How does a small protein grip a helical surface where nonpolar side chains lie among polar and charged ones? It has to cover the greasy patches without stranding polar groups away from water. Here the target is a nuclear transport factor 2 family protein from Rhodanobacteraceae, and the binder has 67 residues. All structures and binding effects below come from computation, and none is measured at the bench.

Target: MMALTVATWHEIVRTRDARRLVDLLAEDVVFHSPVVHTPQRGKAITTQYLAAALHVLGNDTFRYLREICGDRDAVLEFQLELDGIEVNGVDMMRWDGEGRITEFKVMLRPLKAVNLVHAKMGEMLQASRHVAGTPEAEAAYRSTASDGKGQPA

Starting binder: MSAEEEIEEAMKKFKKMVEEAKENGEPDDGELSEKIIREFLYLAALAAKAGDKDAMEEIFKVFALFQ

Modelled complex:
Amino acid sequence: MMALTVATWHEIVRTRDARRLVDLLAEDVVFHSPVVHTPQRGKAITTQYLAAALHVLGNDTFRYLREICGDRDAVLEFQLELDGIEVNGVDMMRWDGEGRITEFKVMLRPLKAVNLVHAKMGEMLQASRHVAGTPEAEAAYRSTASDGKGQPA
Amino acid sequence: MSAEEEIEEAMKKFKKMVEEAKENGEPDDGELSEKIIREFLYLAALAAKAGDKDAMEEIFKVFALFQ
């Protein structure tokens, strides 16, 4: 039997409608990006990452492959095609006794997919990041002509 | 109401909520934070459904100011 937490997450992914995240995530949830080294703590920042990921990775080729569910955790393997590149990864989640997600970790393969997703997430999240108070940093950010590909996320 | 009008109204509300939070601070119970998160997600869902890339970018930019 699929836990209610996992069923709710599947509904969010299927509909590409993340509004239920506010009730699904614990206040102290920790998010582990497949790219950024430092884990992110808190419902607001985790919501931002997951909403961005849903937008970036959500298309008609997305599907979950194998799913391994324990009493309070799950590993959901997924696959999609993005810009002609096959993306394969896992969503790993853990939840508390109330069914609220306390840890969400994403891993991806292969390297080409990691780089592509990094670039697209970076575009989404850099548009949302606090730009440092220097005009040069904002100008570089707004200009996509600098340094080319592989933007940080 | 058209999708464009709905997004415009929701964006105006969302920006006002974020600005008020920045000016007045958070309530003791975190209620304002939760309301801002709910409005962010609602607006993101609307923009995604409409395919409105400009709105989506603005939504994330405004939310980053809250954090």

The binder meets the target mainly through its second and third helices. Each step alters the best design so far.

## Step 1

Q: Is L41Y/M56N/F60S affinity-enhancing, affinity-reducing or affinity-neutral?

A: Strongly affinity-reducing, by prediction. Binder L41 lies against target A18, R19 and T47, while M56 and F60 share target M124. Making all three more polar probably costs nonpolar burial, but the variant cannot be placed reliably, so no single change can be blamed.

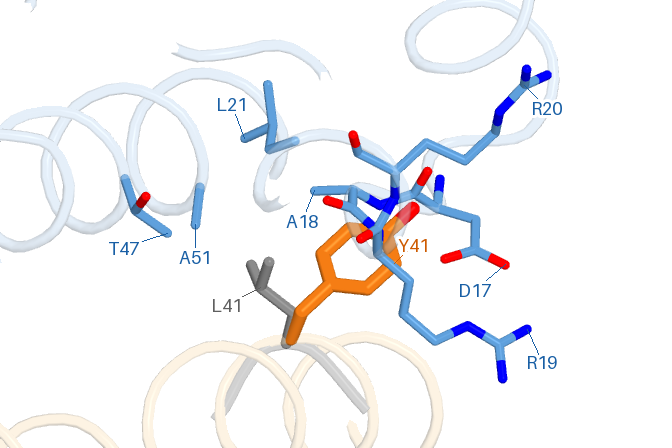
L41Y overlaid on the earlier pose near target A18, R19 and T47, with the old side chain gray, the new one orange and target residues blue. In every panel, a dashed line is a polar contact in that particular model; only those that persist from model to model count as bonds in the text.

## Step 2

Q: May I ask whether I37L/K61L/F63Y loosens the binder's hold?

A: Yes, the predicted hold is far weaker. Binder I37 fits among target V22, K43, A44 and T47, F63 meets A44 and Q48, and K61 grazes A127 and S128. Leucine's different branching may fit poorly at 37, though no dependable pose shows this.

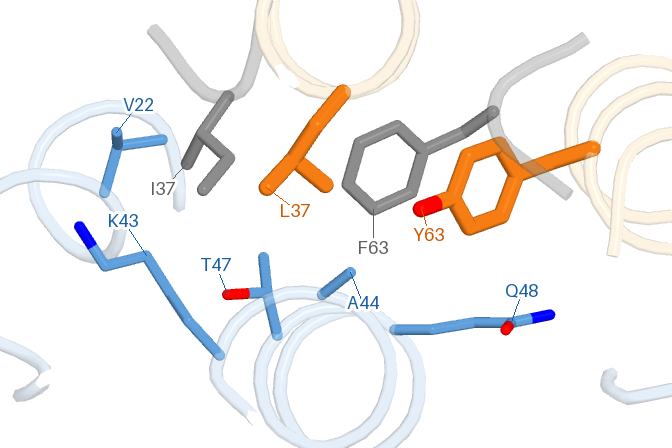
I37L and F63Y near target V22, A44 and Q48.

## Step 3

Q: Imagine a version differing only by F60Q/F63H. How would its affinity compare?

A: Its predicted affinity is much lower. Binder F60 covers target Q48, A51, A52 and M124, with F63 alongside. Polar replacements probably suit this partly greasy surface badly, though their placement is uncertain.

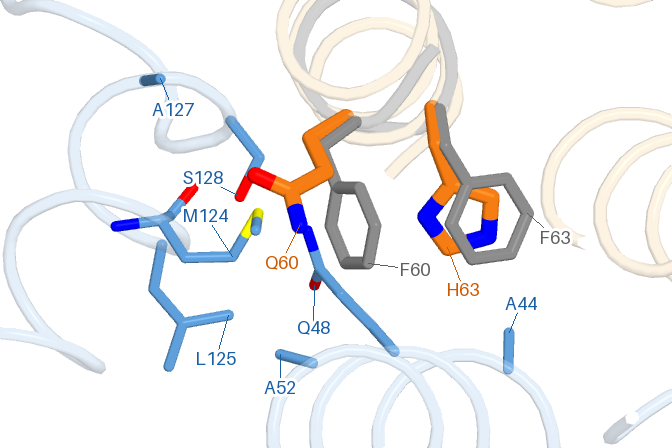
F60Q and F63H overlaid on the earlier pose near target A44, Q48 and M124.

## Step 4

Q: Is S33I/K53E neutral for binding?

A: No, it is predicted to help, and both changes are kept. Neither old residue touches the target consistently. Now binder I33 brushes target A44, and E53 hydrogen-bonds to target H55, a natural partner for a carboxylate. Either could contribute.

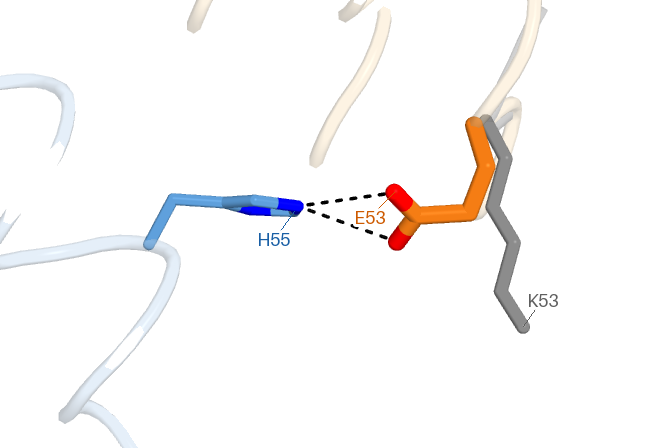
K53E beside target H55.

## Step 5

Q: What's the binding verdict on A45H?

A: Very favorable in the model, and it is kept. Binder A45 only rests against target R19. Histidine preserves that contact and adds a hydrogen bond to R19, which likely explains the gain.

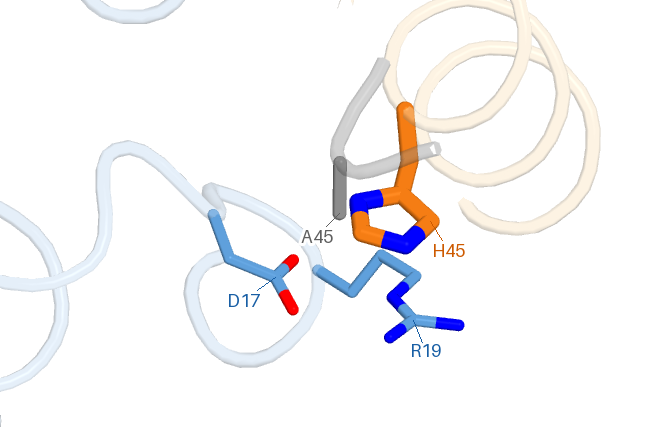
A45H near target D17 and R19.

## Step 6

Q: How would you categorise the effect of F40L on affinity?

A: It is computed to be sharply affinity-reducing. Binder F40 spans target T47, Q48 and A51, whereas leucine makes no lasting contact. Binder I37 also loses target V22, K43 and T47. Despite new contacts elsewhere, the ring's reach seems necessary to seat the second helix.

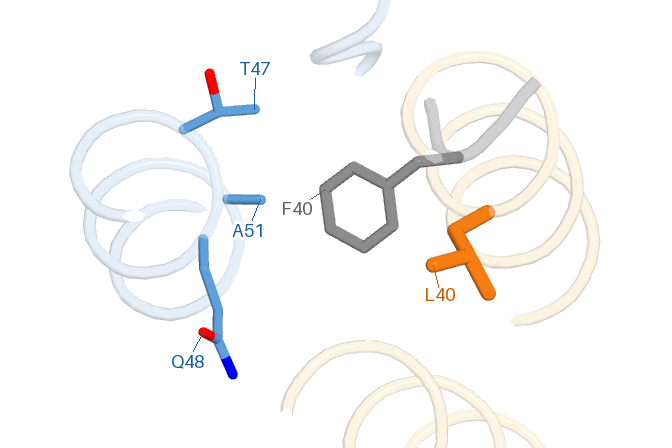
F40L near target T47, Q48 and A51.

## Step 7

Q: Does I37V/F63Y reduce how well the binder holds on?

A: No, the predicted hold is about the same, and neither change is kept. The shorter valine loses target K43 but retains V22, A44 and T47. Tyrosine adds a hydrogen bond to target A44's backbone, as does binder Q67. Loss and gain may cancel.

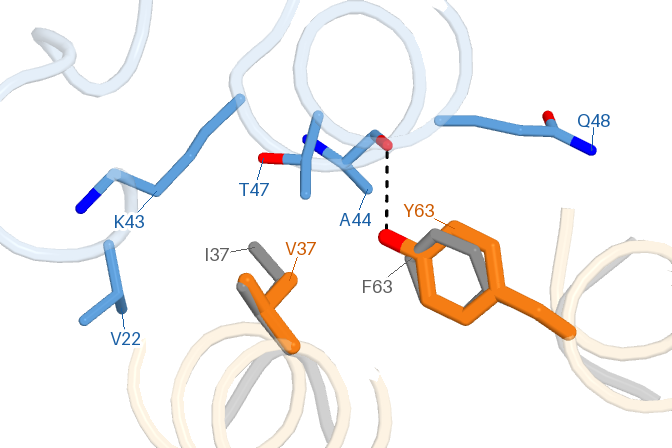
I37V and F63Y near target V22, K43 and A44.

## Step 8

Q: Suppose only A48K/E57K is changed. How does affinity compare?

A: Predicted affinity is comparable, and the pair is dropped. Binder K48 reaches target R16, where alanine had no partner, but brings like charges together. Position 57 trades a glancing touch on target A127 for one on M124, while binder K61 and A64 lose contacts.

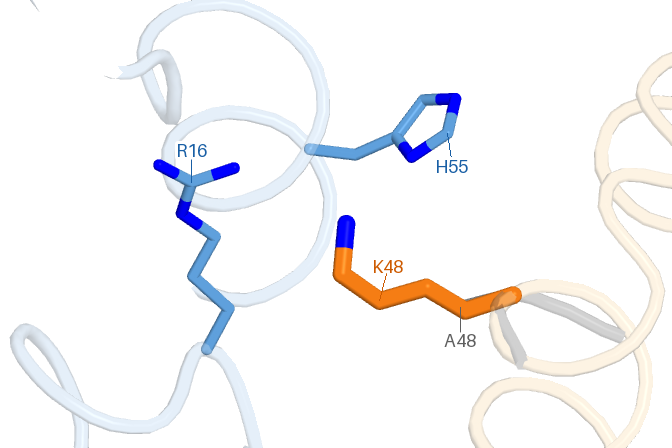
A48K near target R16 and H55.

## Step 9

Q: Is K61A a neutral change?

A: Yes, neutral in the model, and it is not adopted. Binder K61 lies along target A127 and S128, and alanine retains only S128. The long side chain apparently contributes little.

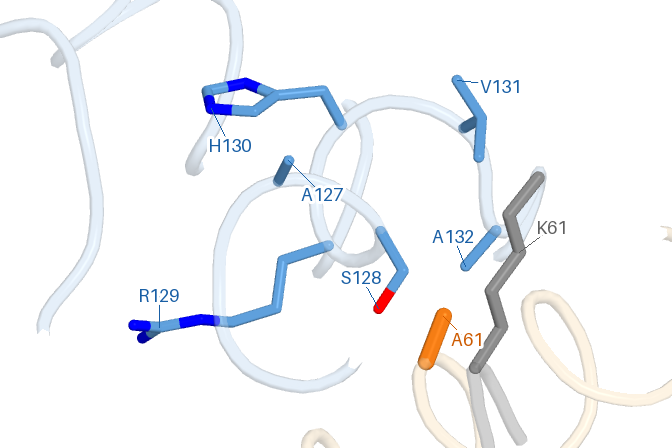
K61A near target A127 and S128.

## Step 10

Q: What's the verdict on L41M/Y42R?

A: Unfavorable, with much weaker predicted binding. Binder M41 keeps leucine's partners and adds target A51, while position 42 skims target R19 as before. The contacts don't explain the loss, though methionine's flexibility or repulsion between arginines might.

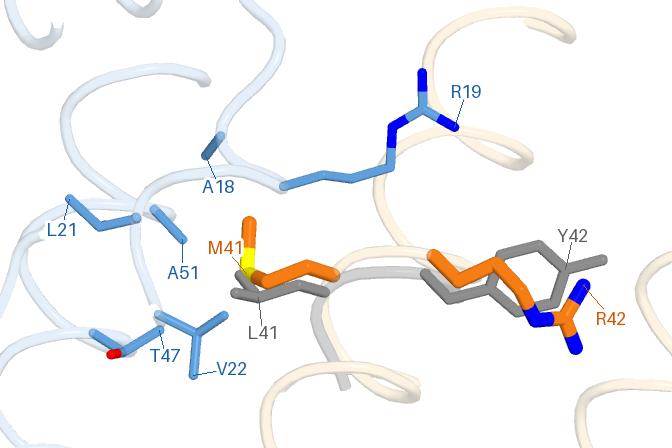
L41M and Y42R near target A18, R19, T47 and A51.

## Step 11

Q: Which category fits E34R/F63Y/Q67L: enhancing, reducing or neutral?

A: Affinity-enhancing, by prediction, and all three are kept. Binder R34 turns repulsion from target E27 into a salt bridge, but gives up the bridge to target K43 and now faces its like charge. Binder Y63 hydrogen-bonds to target A44's backbone. Binder L67 trades glutamine's hydrogen bonds for packing against target A44, I45 and Q48. The credit cannot be divided.

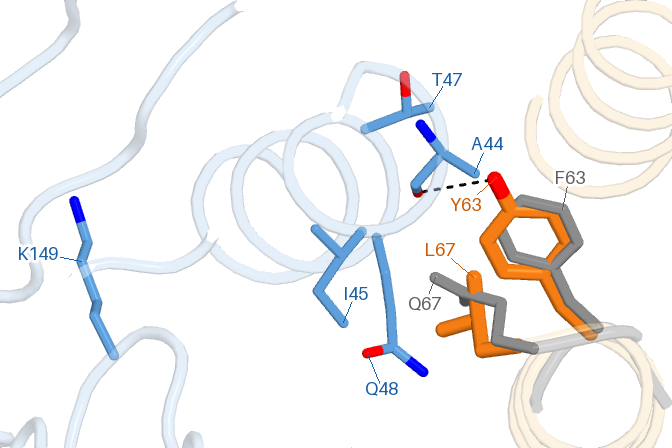
Q67L and F63Y near target A44, I45 and Q48.

## Step 12

Q: If I may ask, does E53D/F66D weaken the hold?

A: Yes, the modelled hold drops steeply. Binder D53 loses the hydrogen bond to target H55, perhaps because aspartate is shorter, and D66 loses a faint contact with target A44. The binder shifts, also breaking the bond from its H45 to target R19.

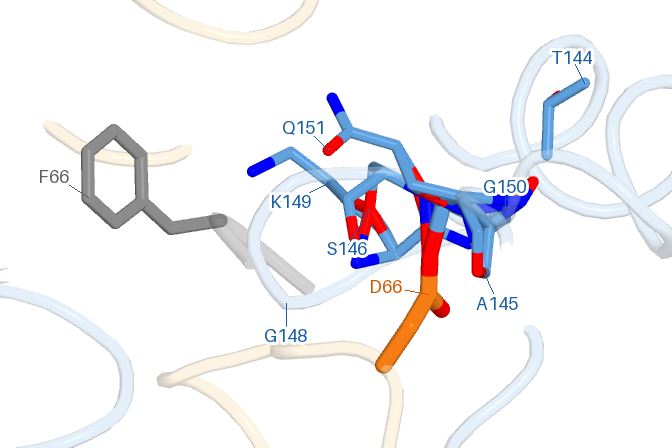
F66D, with the old binder overlaid on the new pose, near target S146, G148 and K149.

## Step 13

Q: Imagine I37V as the only difference. How would affinity compare?

A: It is predicted to be much lower. Binder V37 keeps target V22 and T47 but loses K43 and A44. In step 7 valine retained A44, so the cost of a missing carbon may depend on the surrounding residues.

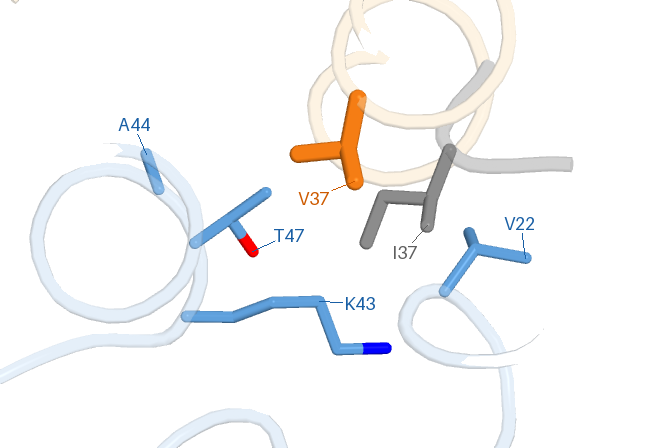
I37V near target V22, K43, A44 and T47.

## Step 14

Q: Is R38M/F40A/F60L neutral as far as binding goes?

A: No, it is predicted to be highly detrimental. It removes binder R38's salt bridge to target D23 and both rings flanking target A51. No trustworthy pose emerges, but step 6 suggests that shrinking F40 could be enough.

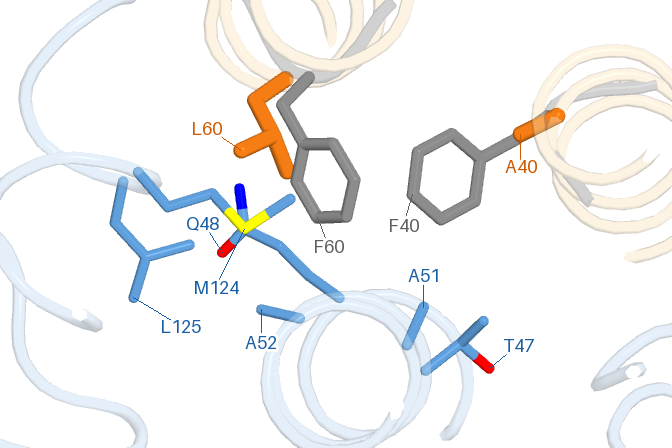
F60L and F40A overlaid on the earlier pose near target T47, A51 and M124.

## Step 15

Q: What's the binding verdict on G30P/R34N?

A: Favorable, with stronger predicted binding, and both are kept. Binder N34 stays against target V22 and gives up the E27 salt bridge, but replaces repulsion from K43 with a hydrogen bond. Binder P30, like glycine, only grazes target E27, though it may stiffen the backbone. Either change could be responsible.

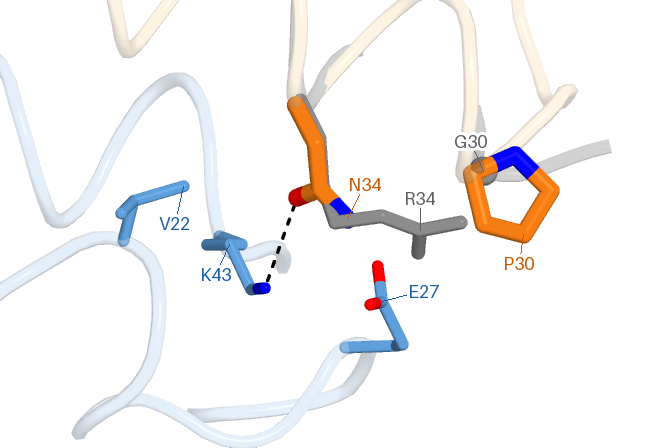
R34N and G30P near target V22, E27 and K43.

## Step 16

Q: Does F40L/E53A count as affinity-enhancing, affinity-reducing or affinity-neutral?

A: Heavily affinity-reducing in the model. Binder L40 loses target T47 and A51, and A53 cannot hydrogen-bond to target H55. The binder moves, pulling its N34 and I37 off target K43. This echoes step 6, leaving the cost of E53A unknown.

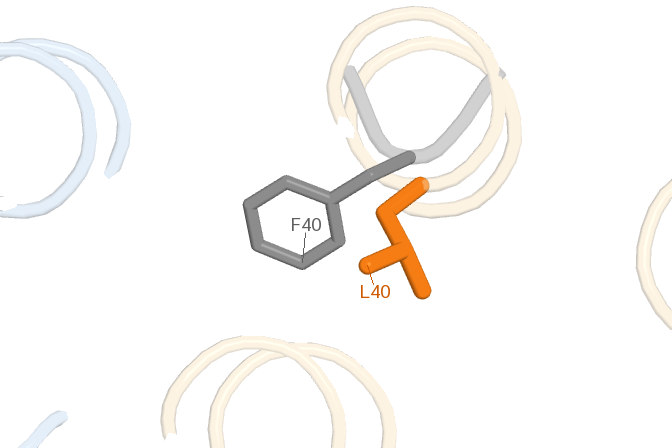
F40L, with the old binder overlaid on the new pose and no target residue near enough to draw.

## Step 17

Q: Does I37R/L67F lessen the binder's grip?

A: Yes, the predicted grip is far weaker. Binder R37 gains a salt bridge to target E27, but abandons V22, A44 and T47 and sits near positive K43. Binder F67 keeps only target A44, and the hydrogen bonds to target K43 and R19 vanish. One bridge apparently cannot repay these losses.

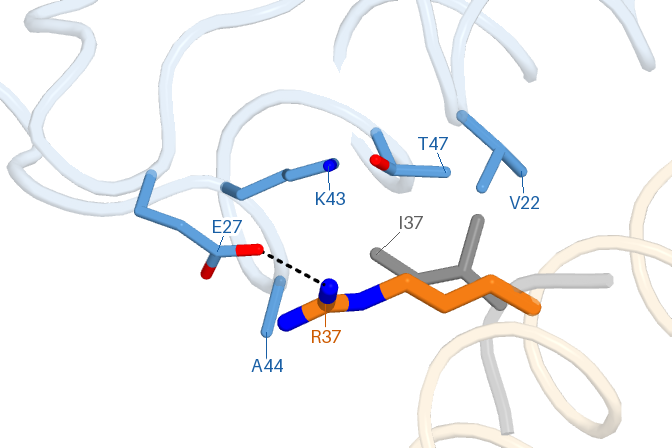
I37R near target V22, E27 and K43.

## Step 18

Q: Picture E57K alone. How would affinity compare?

A: Predicted affinity is roughly unchanged, and the change is not kept. Binder E57 touches target A127, while lysine finds no stable partner. That contact seems dispensable.

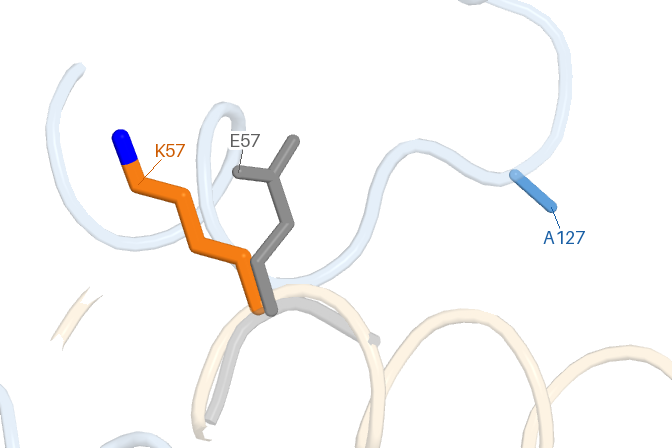
E57K near target A127.

## Step 19

Q: Is L32V/I37V/E57K neutral for binding?

A: Yes, neutral by prediction, so the best design so far stands. Binder position 32 stays clear of the target, K57 again loses target A127, and binder N34 gains a hydrogen bond to target E27. Binder V37 loses target K43 but retains A44, as in step 7, which may explain why it is tolerated.

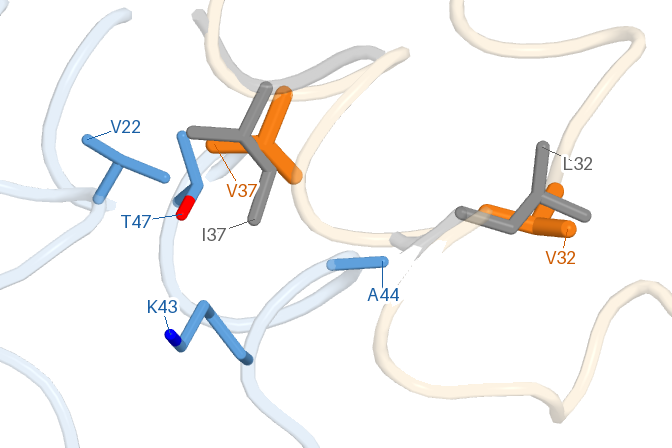
I37V and L32V near target V22, A44 and T47.

## What this target wants

The best design overall comes from step 15 and carries G30P/S33I/E34N/A45H/K53E/F63Y/Q67L. It has a confidently modelled interface and is predicted to bind far better than the start.

Final binder: MSAEEEIEEAMKKFKKMVEEAKENGEPDDPELINKIIREFLYLAHLAAKAGDEDAMEEIFKVYALFL

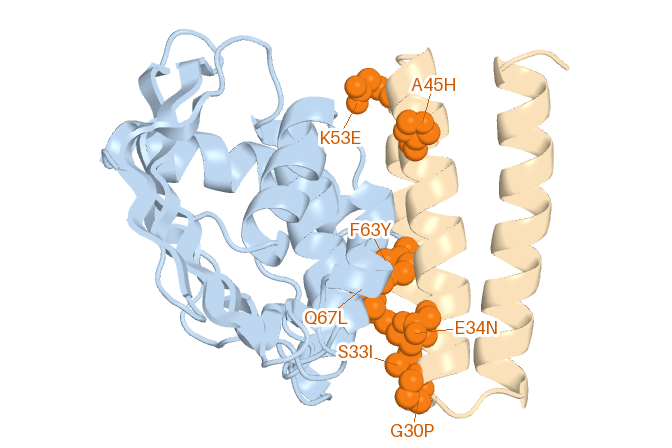
The final complex, with the target pale blue, the binder pale orange and side chains differing from the start as orange spheres.

The predictions favor a nonpolar center. On the binder, that means isoleucine at 37 against target V22, A44 and T47, phenylalanine at 40 over T47 and A51, and leucine at 41 beside A18 and R19. Binder M56 and F60 cover target M124, though neither is tested alone.

Around this center, they favor polar partners, most clearly binder H45 for target R19. The best design also pairs binder E53 with target H55, N34 with K43, R38 with D23 and Y63 with the A44 backbone, while binder L67 rests against target I45. The evidence for these comes only from combined changes.

The predictions argue against shrinking binder F40, and against combinations that put polar or charged groups in the center or remove E53's bond to target H55. Valine at binder position 37 is a gamble, whereas positions 57 and 61 tolerate the substitutions tried there alone.